The target was a carbonic anhydrase from Bacillota, an enzyme that interconverts carbon dioxide and bicarbonate. The site was a largely helical surface bordered by strands and loops, and the binder was a 114-residue nanobody. All structures and binding outcomes described here were computed, and none was measured in an assay.

Target sequence: MNYTREKLLNGNKRYLISSNSNLRIDTAENGQKPYAVVLCCSDSRVIPEKIFDADIGELFVIRVAGNVLDNHQMGSIEYALKHLNCNHIIVLGHTGCGAVHAAITKKGDGFIKHITDEICKAIGDEKDEYNACKLNALYAANRLKTELLENSSASNIVIECAIYDIKSGEVEWL

Starting nanobody: QVQLVESGGGLVQAGGSLRLSCAASGSVLSRNVVGWYRQAPGKQRELVAAISRLGFTIYADSVKGRFTLSRDNAKNTVYLQMNSLKPEDTAVYYCNVYEGEHYWGQGTQVTVSS

Modelled complex:
């Protein structure tokens, strides 16, 4: 058995003991009712459920490198709006984002180029990584408003932008 | 094709104020994130402030509390109110928008004398 698989198996064993089995069973039987959609980076240091002290079924999370949007992220968010009646969307950027850094330095290639090209739409000539992370989040929120929500019949939808500081652990709301 | 026109630059004494305008035809500014950037001689162009369609704003730390963005969607115009100006604010100021590609205006010179 390889080391990685062993770590995952042992982690799952601990999860079965420590997790809220009542929530796990209830949501399996009755469905999820998340109170927020979170679009965030795939960065292993960004864990929305830990950041926001959320449990099973509370957040609908979309994770992608650089918290960028393409049709799959748009479709995931639309699903939560239409089918889960989740009316609150958080675009959560973070400091020290490798995808933002790659966009600033023009180092995206292969499939990564799809991500860095999207970030470049947001950041223009910005070279400061903190400012670039903020611009990237604003751009994603703007795209959600323009491309998804203006053509939606749903009302009372709230979009918010925030930046998670990977060092301090604090969330700065924009 | 998008054309951006900056205006409102000039010479002002330290402590003074200026209001920059960025105008475009149509609705391009009202539906996009609009950024103000500046470039001082010998330096890289840097973000000053940005505003989203939703009204979210970013300000560079060096201008927080002194500069204010606003948007007039009816006129398709974005304003940068610059108060308490300092000599280090001297630069060419550009507005920027992405609409299929990045568009930049020609810039407007701001000079703050000591």
């Amino acid at each position: 058995m390889n080391y990685t698989r062993e770590k995952l198996l042992n982690g799952n064993k601990r999860y079965l003991i420590s997790s809220n089995s009542n929530l796990r069973i209830d949501t399996a039987e009755n469905g999820q009712k998340p109170y927020a959609v979170v679009l965030c980076c795939s960065d292993s240091r960004v864990i929305p459920e830990k950041i926001f002290d959320a449990d099973i079924g509370e957040l609908f999370v979309i994770r992608v490198a650089g918290n960028v949007l393409d049709n799959h992220q748009m479709g995931s968010i639309e699903y939560a709006l239409k089918h889960l009646n989740c009316n609150h969307i958080i675009v959560l950027g973070h400091t020290g984002c490798g995808a933002v850094h790659a966009a600033i330095t023009k180092k995206g290639d292969g499939f990564i180029k799809h991500i860095t090209d999207e970030i470049c739409k947001a950041i223009g000539d910005e070279k400061d990584e903190y400012n670039a992370c903020k611009l990237n989040a604003l751009y994603a929120a703007n795209r959600l408003k323009t491309e998804l929500l203006e053509n939606s019949s749903a009302s009372n939808i709230v979009i918010e932008c925030a930046i998670y500081d990977i060092k301090s652990g604090e969330v700065e709301w924009l | 094709q998008v054309q951006l026109v900056e205006s409102g630059g000039g010479l002002v004494q330290a402590g003074g104020s200026l209001r920059l305008s960025c105008a475009a035809s149509g609705s391009v500014l009202s539906r996009n994130v609009v950024g103000w950037y500046r470039q001082a001689p010998g330096k890289q162009r840097e973000l000053v402030a940005a505003i989203s369609r939703l009204g979210f704003t970013i300000y560079a730390d060096s201008v927080k509390g002194r500069f204010t963005l606003s948007r007039d969607n009816a006129k398709n115009t974005v304003y940068l109110q610059m108060n308490s100006l300092k000599p280090e604010d001297t630069a060419v100021y550009y507005c920027n928008v992405y609409e299929g590609e990045h568009y930049w205006g020609q810039g407007t010179q701001v000079t703050v004398s000591s």

Residues were numbered sequentially along each chain, not by an antibody scheme. In the starting model, the binder's CDR2 residues L54, F56 and I58 covered a largely hydrophobic patch that included target L135, L138, I159 and L174, while CDR1, CDR3 and the framework added contacts around it. Each candidate carried mutations in the nanobody and was compared with the incumbent, the best design up to that point.

The interaction made by the R31N/R53W/I58T candidate was predicted to lose much of its strength against the starting design. In the binder, R31 of CDR1 had formed a backbone hydrogen bond to target N142, R53 had bonded to target T146 and E150, and I58 had covered target L135 and L138. The candidate could not be placed reliably, and no single mutation could be blamed.

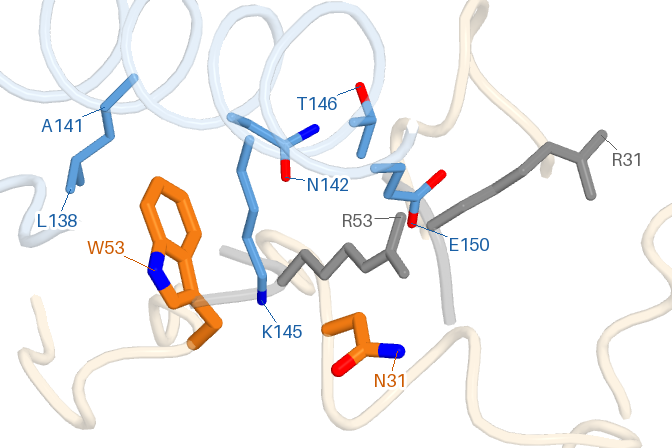
R53W and R31N near target N142, T146 and E150, with old side chains in gray, new ones in orange and target residues in blue. Here and below, any dashes link polar atoms that lie close in one sampled model; only those that persist from model to model count as bonds in the text.

Model output for N32Q/V33A/R53I showed severely impaired binding. The mutations altered two CDR1 residues beside target N142 and removed the salt bridge from binder R53 to target E150. No dependable binding mode emerged to separate these effects.

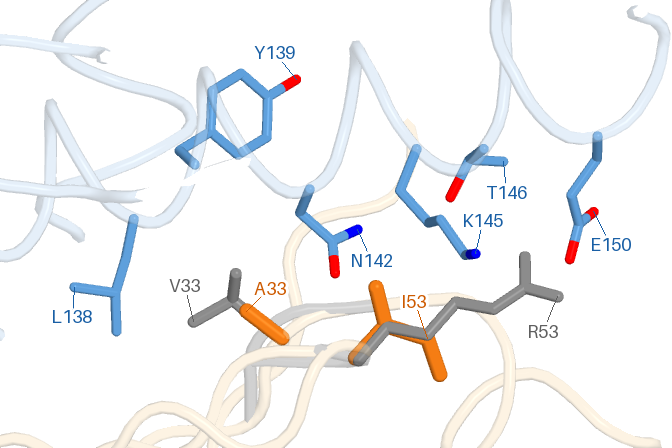
R53I and V33A, overlaid on the incumbent's pose, near target N142, T146 and E150.

The S52L/L54I/F56L candidate, set against the incumbent, was a far weaker predicted binder. These CDR2 positions had together rested on target L138, A141, I159 and their neighbours. Reshaping all three may have spoiled the fit, although the new geometry was too uncertain to tell.

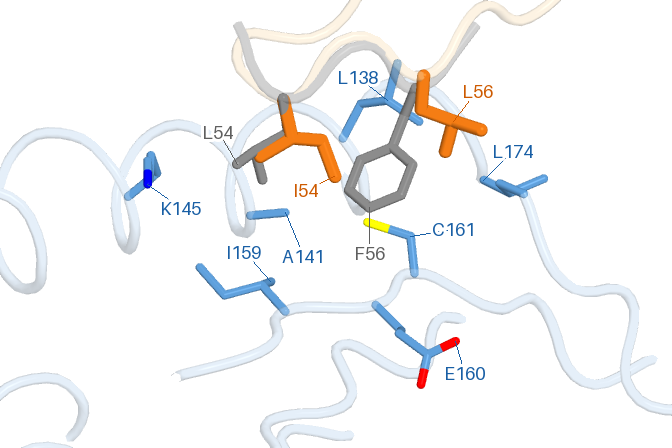
F56L and L54I, overlaid on the incumbent's pose, near target L138, A141, I159 and C161.

With F56V alone, the modelled interaction weakened sharply. The binder's ring had spanned target L138, E160, C161 and L174, and the candidate found no reliable orientation. A short, β-branched valine probably could not reach enough of this surface.

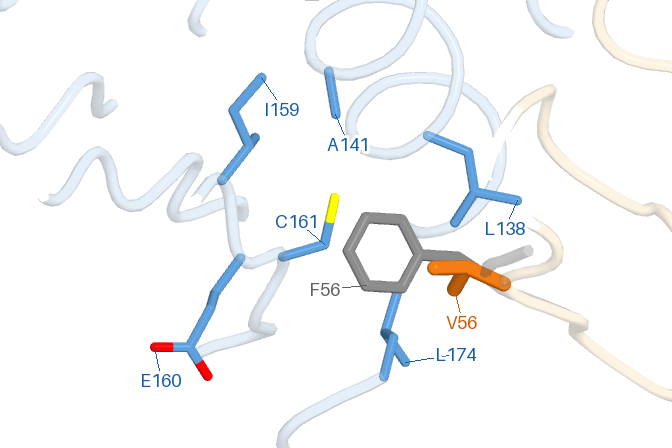
F56V, superimposed on the incumbent's pose, beside target L138, C161 and L174.

For A50N/L54S/F56W, the model returned greatly impaired binding. In CDR2, the mutations put a polar group near target L135 and L138, removed a leucine from target A141 and I159, and enlarged the ring beside target C161. Any of these could have cost the candidate its defined placement.

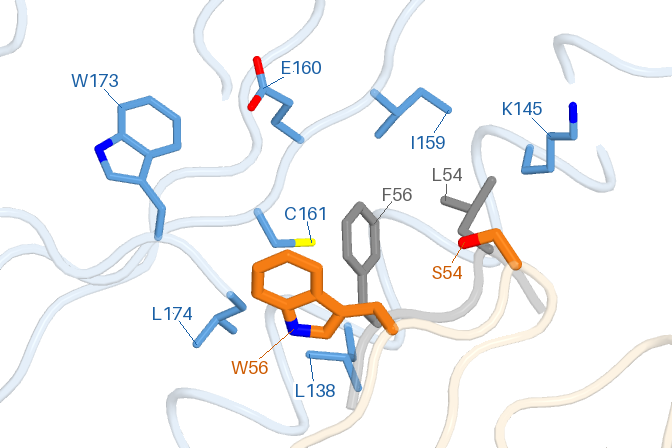
F56W and L54S, superimposed on the incumbent's pose, near target K145, I159 and C161.

The I58T candidate was computed to be a much weaker binder than the incumbent. Binder I58 had lain against target K134, L135 and L138. No trustworthy complex was obtained, but the smaller, more polar threonine plausibly suited the two leucines less well.

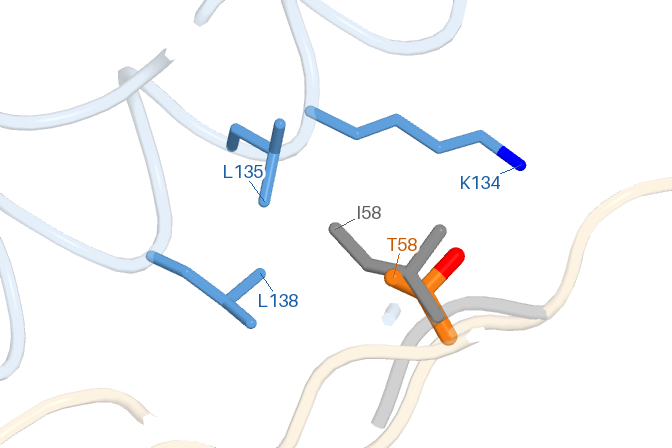
I58T, laid onto the incumbent's pose, beside target K134, L135 and L138.

The interaction made by N32G lost considerable predicted strength. This CDR1 asparagine had only grazed target N142, so its contacts did not explain why the binding mode became uncertain. Glycine may have made the loop too flexible.

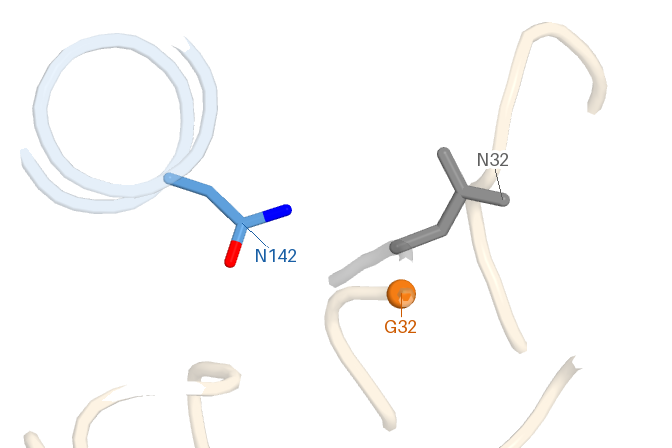
N32G beside target N142.

Model output for R53F/F56Y/Y98L indicated heavily impaired binding. The candidate gave up the arginine paired with target E150, added a hydroxyl to the ring near target C161, and removed the CDR3 ring lying on target K121. Its position on the target was unresolved, as was each mutation's share of the loss.

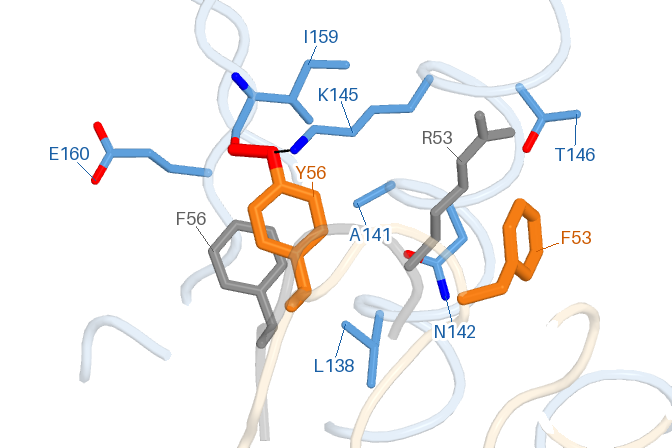
F56Y and R53F near target L138, N142, K145 and I159.

The R53A/E99S/G100D candidate, set against the incumbent, was a far stronger predicted binder and replaced it. Binder A53 kept the backbone hydrogen bond to target N142 and touched target K145, giving up the arginine's bonds to T146 and E150. Binder R31 took over the salt bridge to target E150, perhaps because the smaller residue left it room. Positions 99 and 100 in CDR3 made no persistent contact before or after, but indirect effects were possible, so the gain belonged to the three mutations jointly.

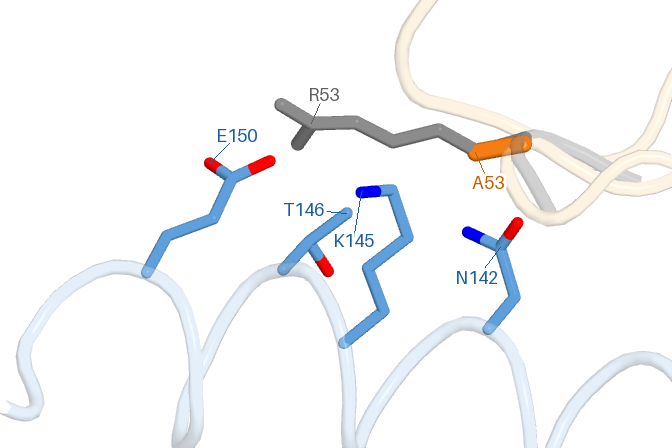
R53A near target N142, K145, T146 and E150.

With A50S, the modelled interaction lost strength against the new incumbent. Binder A50 in CDR2 had brushed target L135 and L138. Serine brushed only L135, and binder I58 lost its contact with target L174. A hydroxyl was probably unwelcome beside these leucines.

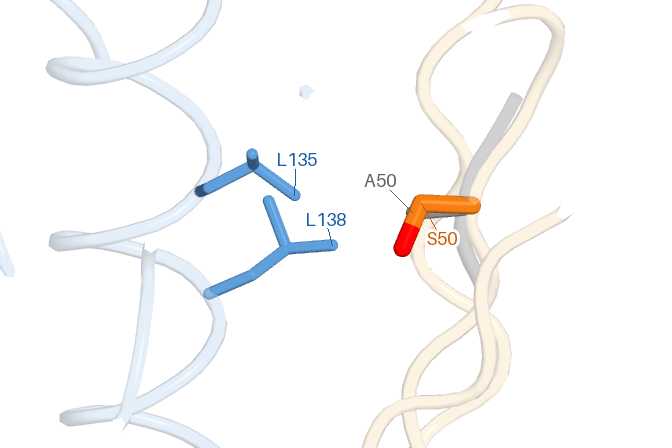
A50S beside target L135 and L138.

For Y98E, the model gave severely impaired binding. The CDR3 tyrosine had rested on target K121 and Y139, which glutamate only skimmed. Binder H102 also lost its hold on target C120 and K121, and binder R31 its salt bridge. The ring's broad surface apparently mattered more than a negative charge near the lysine.

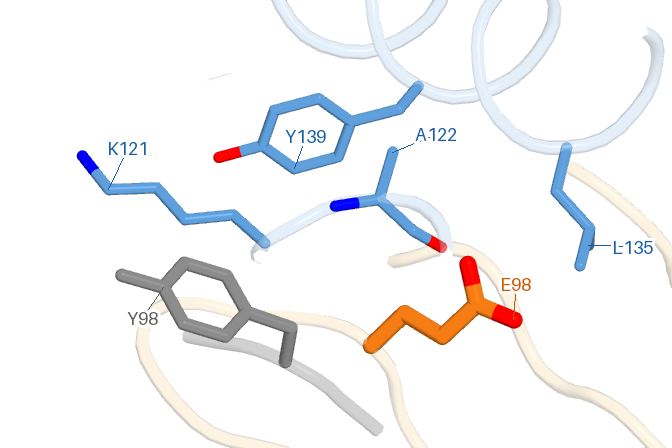
Y98E near target K121, A122, L135 and Y139.

The S52V candidate was predicted to be a far weaker binder than the incumbent. The small CDR2 serine had sat against target L138, and with valine no convincing complex formed. Branching close to the backbone, or the loss of a polar group, may have been responsible.

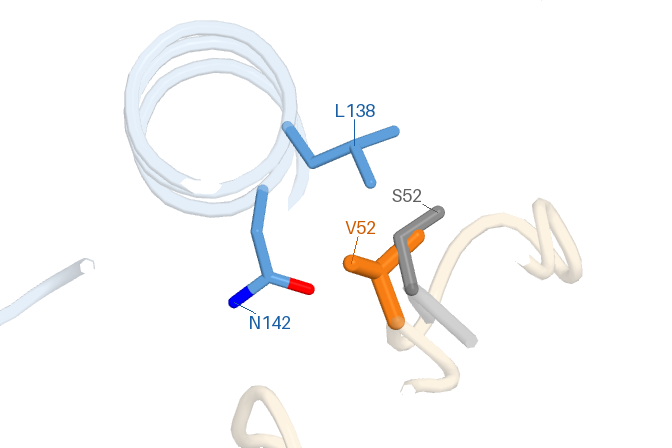
S52V beside target L138 and N142.

The interaction made by S52N gained predicted strength, and this candidate became the incumbent. Asparagine kept the contact with target L138, added a hydrogen bond to its backbone and reached target N142. Nearby, binder V33 shifted from target L138 to Y139. The amide appeared to supply a bond that serine was too short to make and valine's side chain could not form.

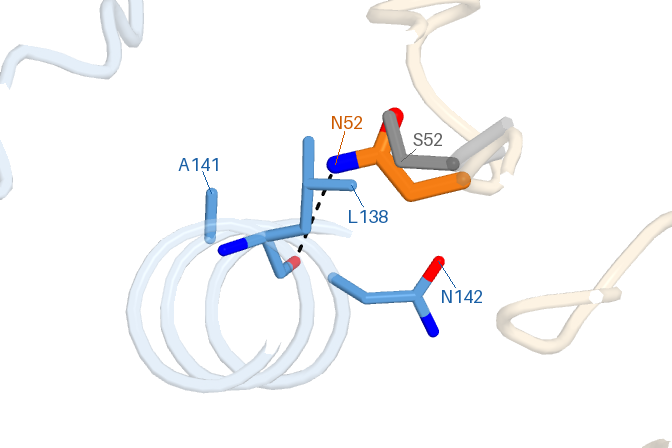
S52N beside target L138, A141 and N142.

Model output for I58T, now on this incumbent, showed impaired binding. Threonine formed a hydrogen bond to target K134 but lost the isoleucine's contacts with target L135 and L174, while binder H102 slipped off target K121. The new bond evidently did not repay the lost hydrophobic coverage.

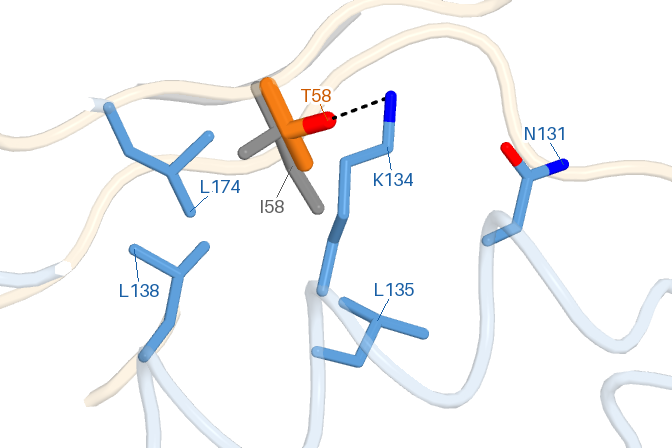
I58T near target K134, L135, L138 and L174.

The F56Y candidate was a roughly equivalent binder in the model and was not retained. Tyrosine gained a hydrogen bond to the backbone of target I159 but gave up contact with target C161 and L174, changes that seemed to cancel.

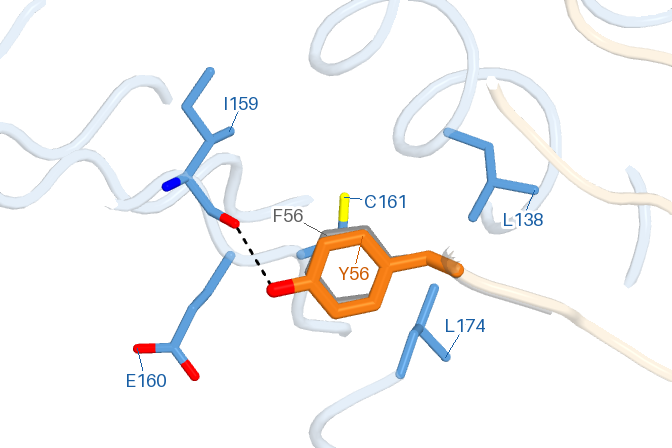
F56Y near target I159, E160, C161 and L174.

With V33I/N52S/S99D, the computed interaction lost much of its strength. Binder I33 added contact with target L138, but S52 lost the hydrogen bond to that residue's backbone, and D99 made no lasting contact. Elsewhere, binder R31 let go of target T146 and E150, and framework L47 lost its bond to target E126. Reverting position 52 probably contributed, although the other mutations may have shared the blame.

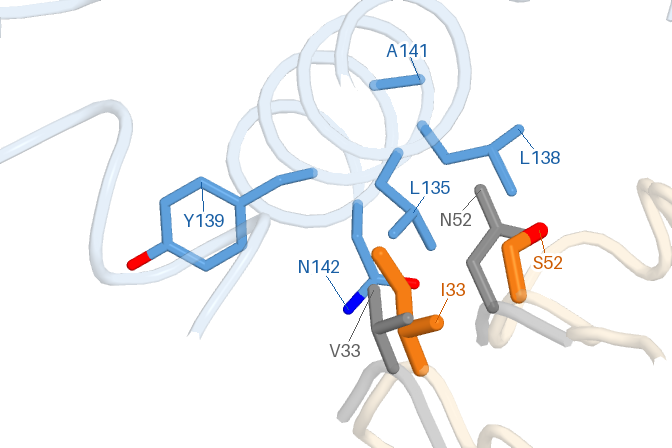
V33I and N52S near target L138, Y139 and N142.

For F56L, the model returned improved binding, and the mutation was kept. Phenylalanine had touched target I159, E160, C161 and L174, whereas leucine retained only C161, so the contacts did not explain the gain. The same mutation had fared poorly within S52L/L54I/F56L on the starting design, which showed how little a combined result can say about one of its parts.

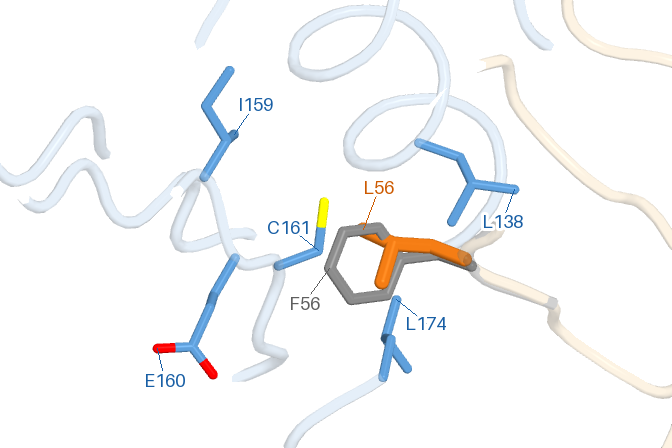
F56L near target I159, E160, C161 and L174.

The best design overall carried S52N/R53A/F56L/E99S/G100D. It was predicted to bind far better than the starting nanobody, with a confidently modelled interface.

Final nanobody: QVQLVESGGGLVQAGGSLRLSCAASGSVLSRNVVGWYRQAPGKQRELVAAINALGLTIYADSVKGRFTLSRDNAKNTVYLQMNSLKPEDTAVYYCNVYSDEHYWGQGTQVTVSS

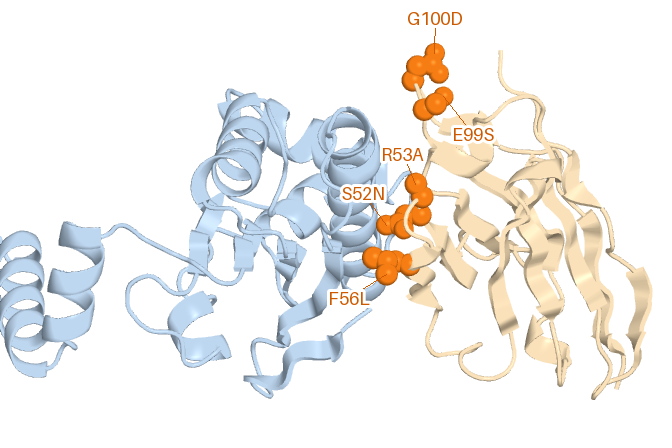
The final complex, with the target in pale blue, the binder in pale orange and side chains that differ from the start as orange spheres.

Taken together, the predictions favored a binder whose CDR2 covered the target's hydrophobic patch: I58 on target L135, L138 and L174, L54 on target A141 and I159, and L56 on target C161. At binder position 56, leucine outperformed phenylalanine, which tyrosine only matched. Position 52 favored an asparagine able to bond to the backbone of target L138. A small residue at 53, tested only together with S99 and D100, accompanied the pairing of binder R31 with target E150. Around this core, the binder's aromatic Y98 lay on target K121 and Y139, H102 bonded to the backbone of target C120 and K121, and framework R45 and L47 held target D125 and E126. The predictions disfavored valine at binder positions 52 and 56, small polar residues at 50 and 58, glycine at 32 and glutamate at 98.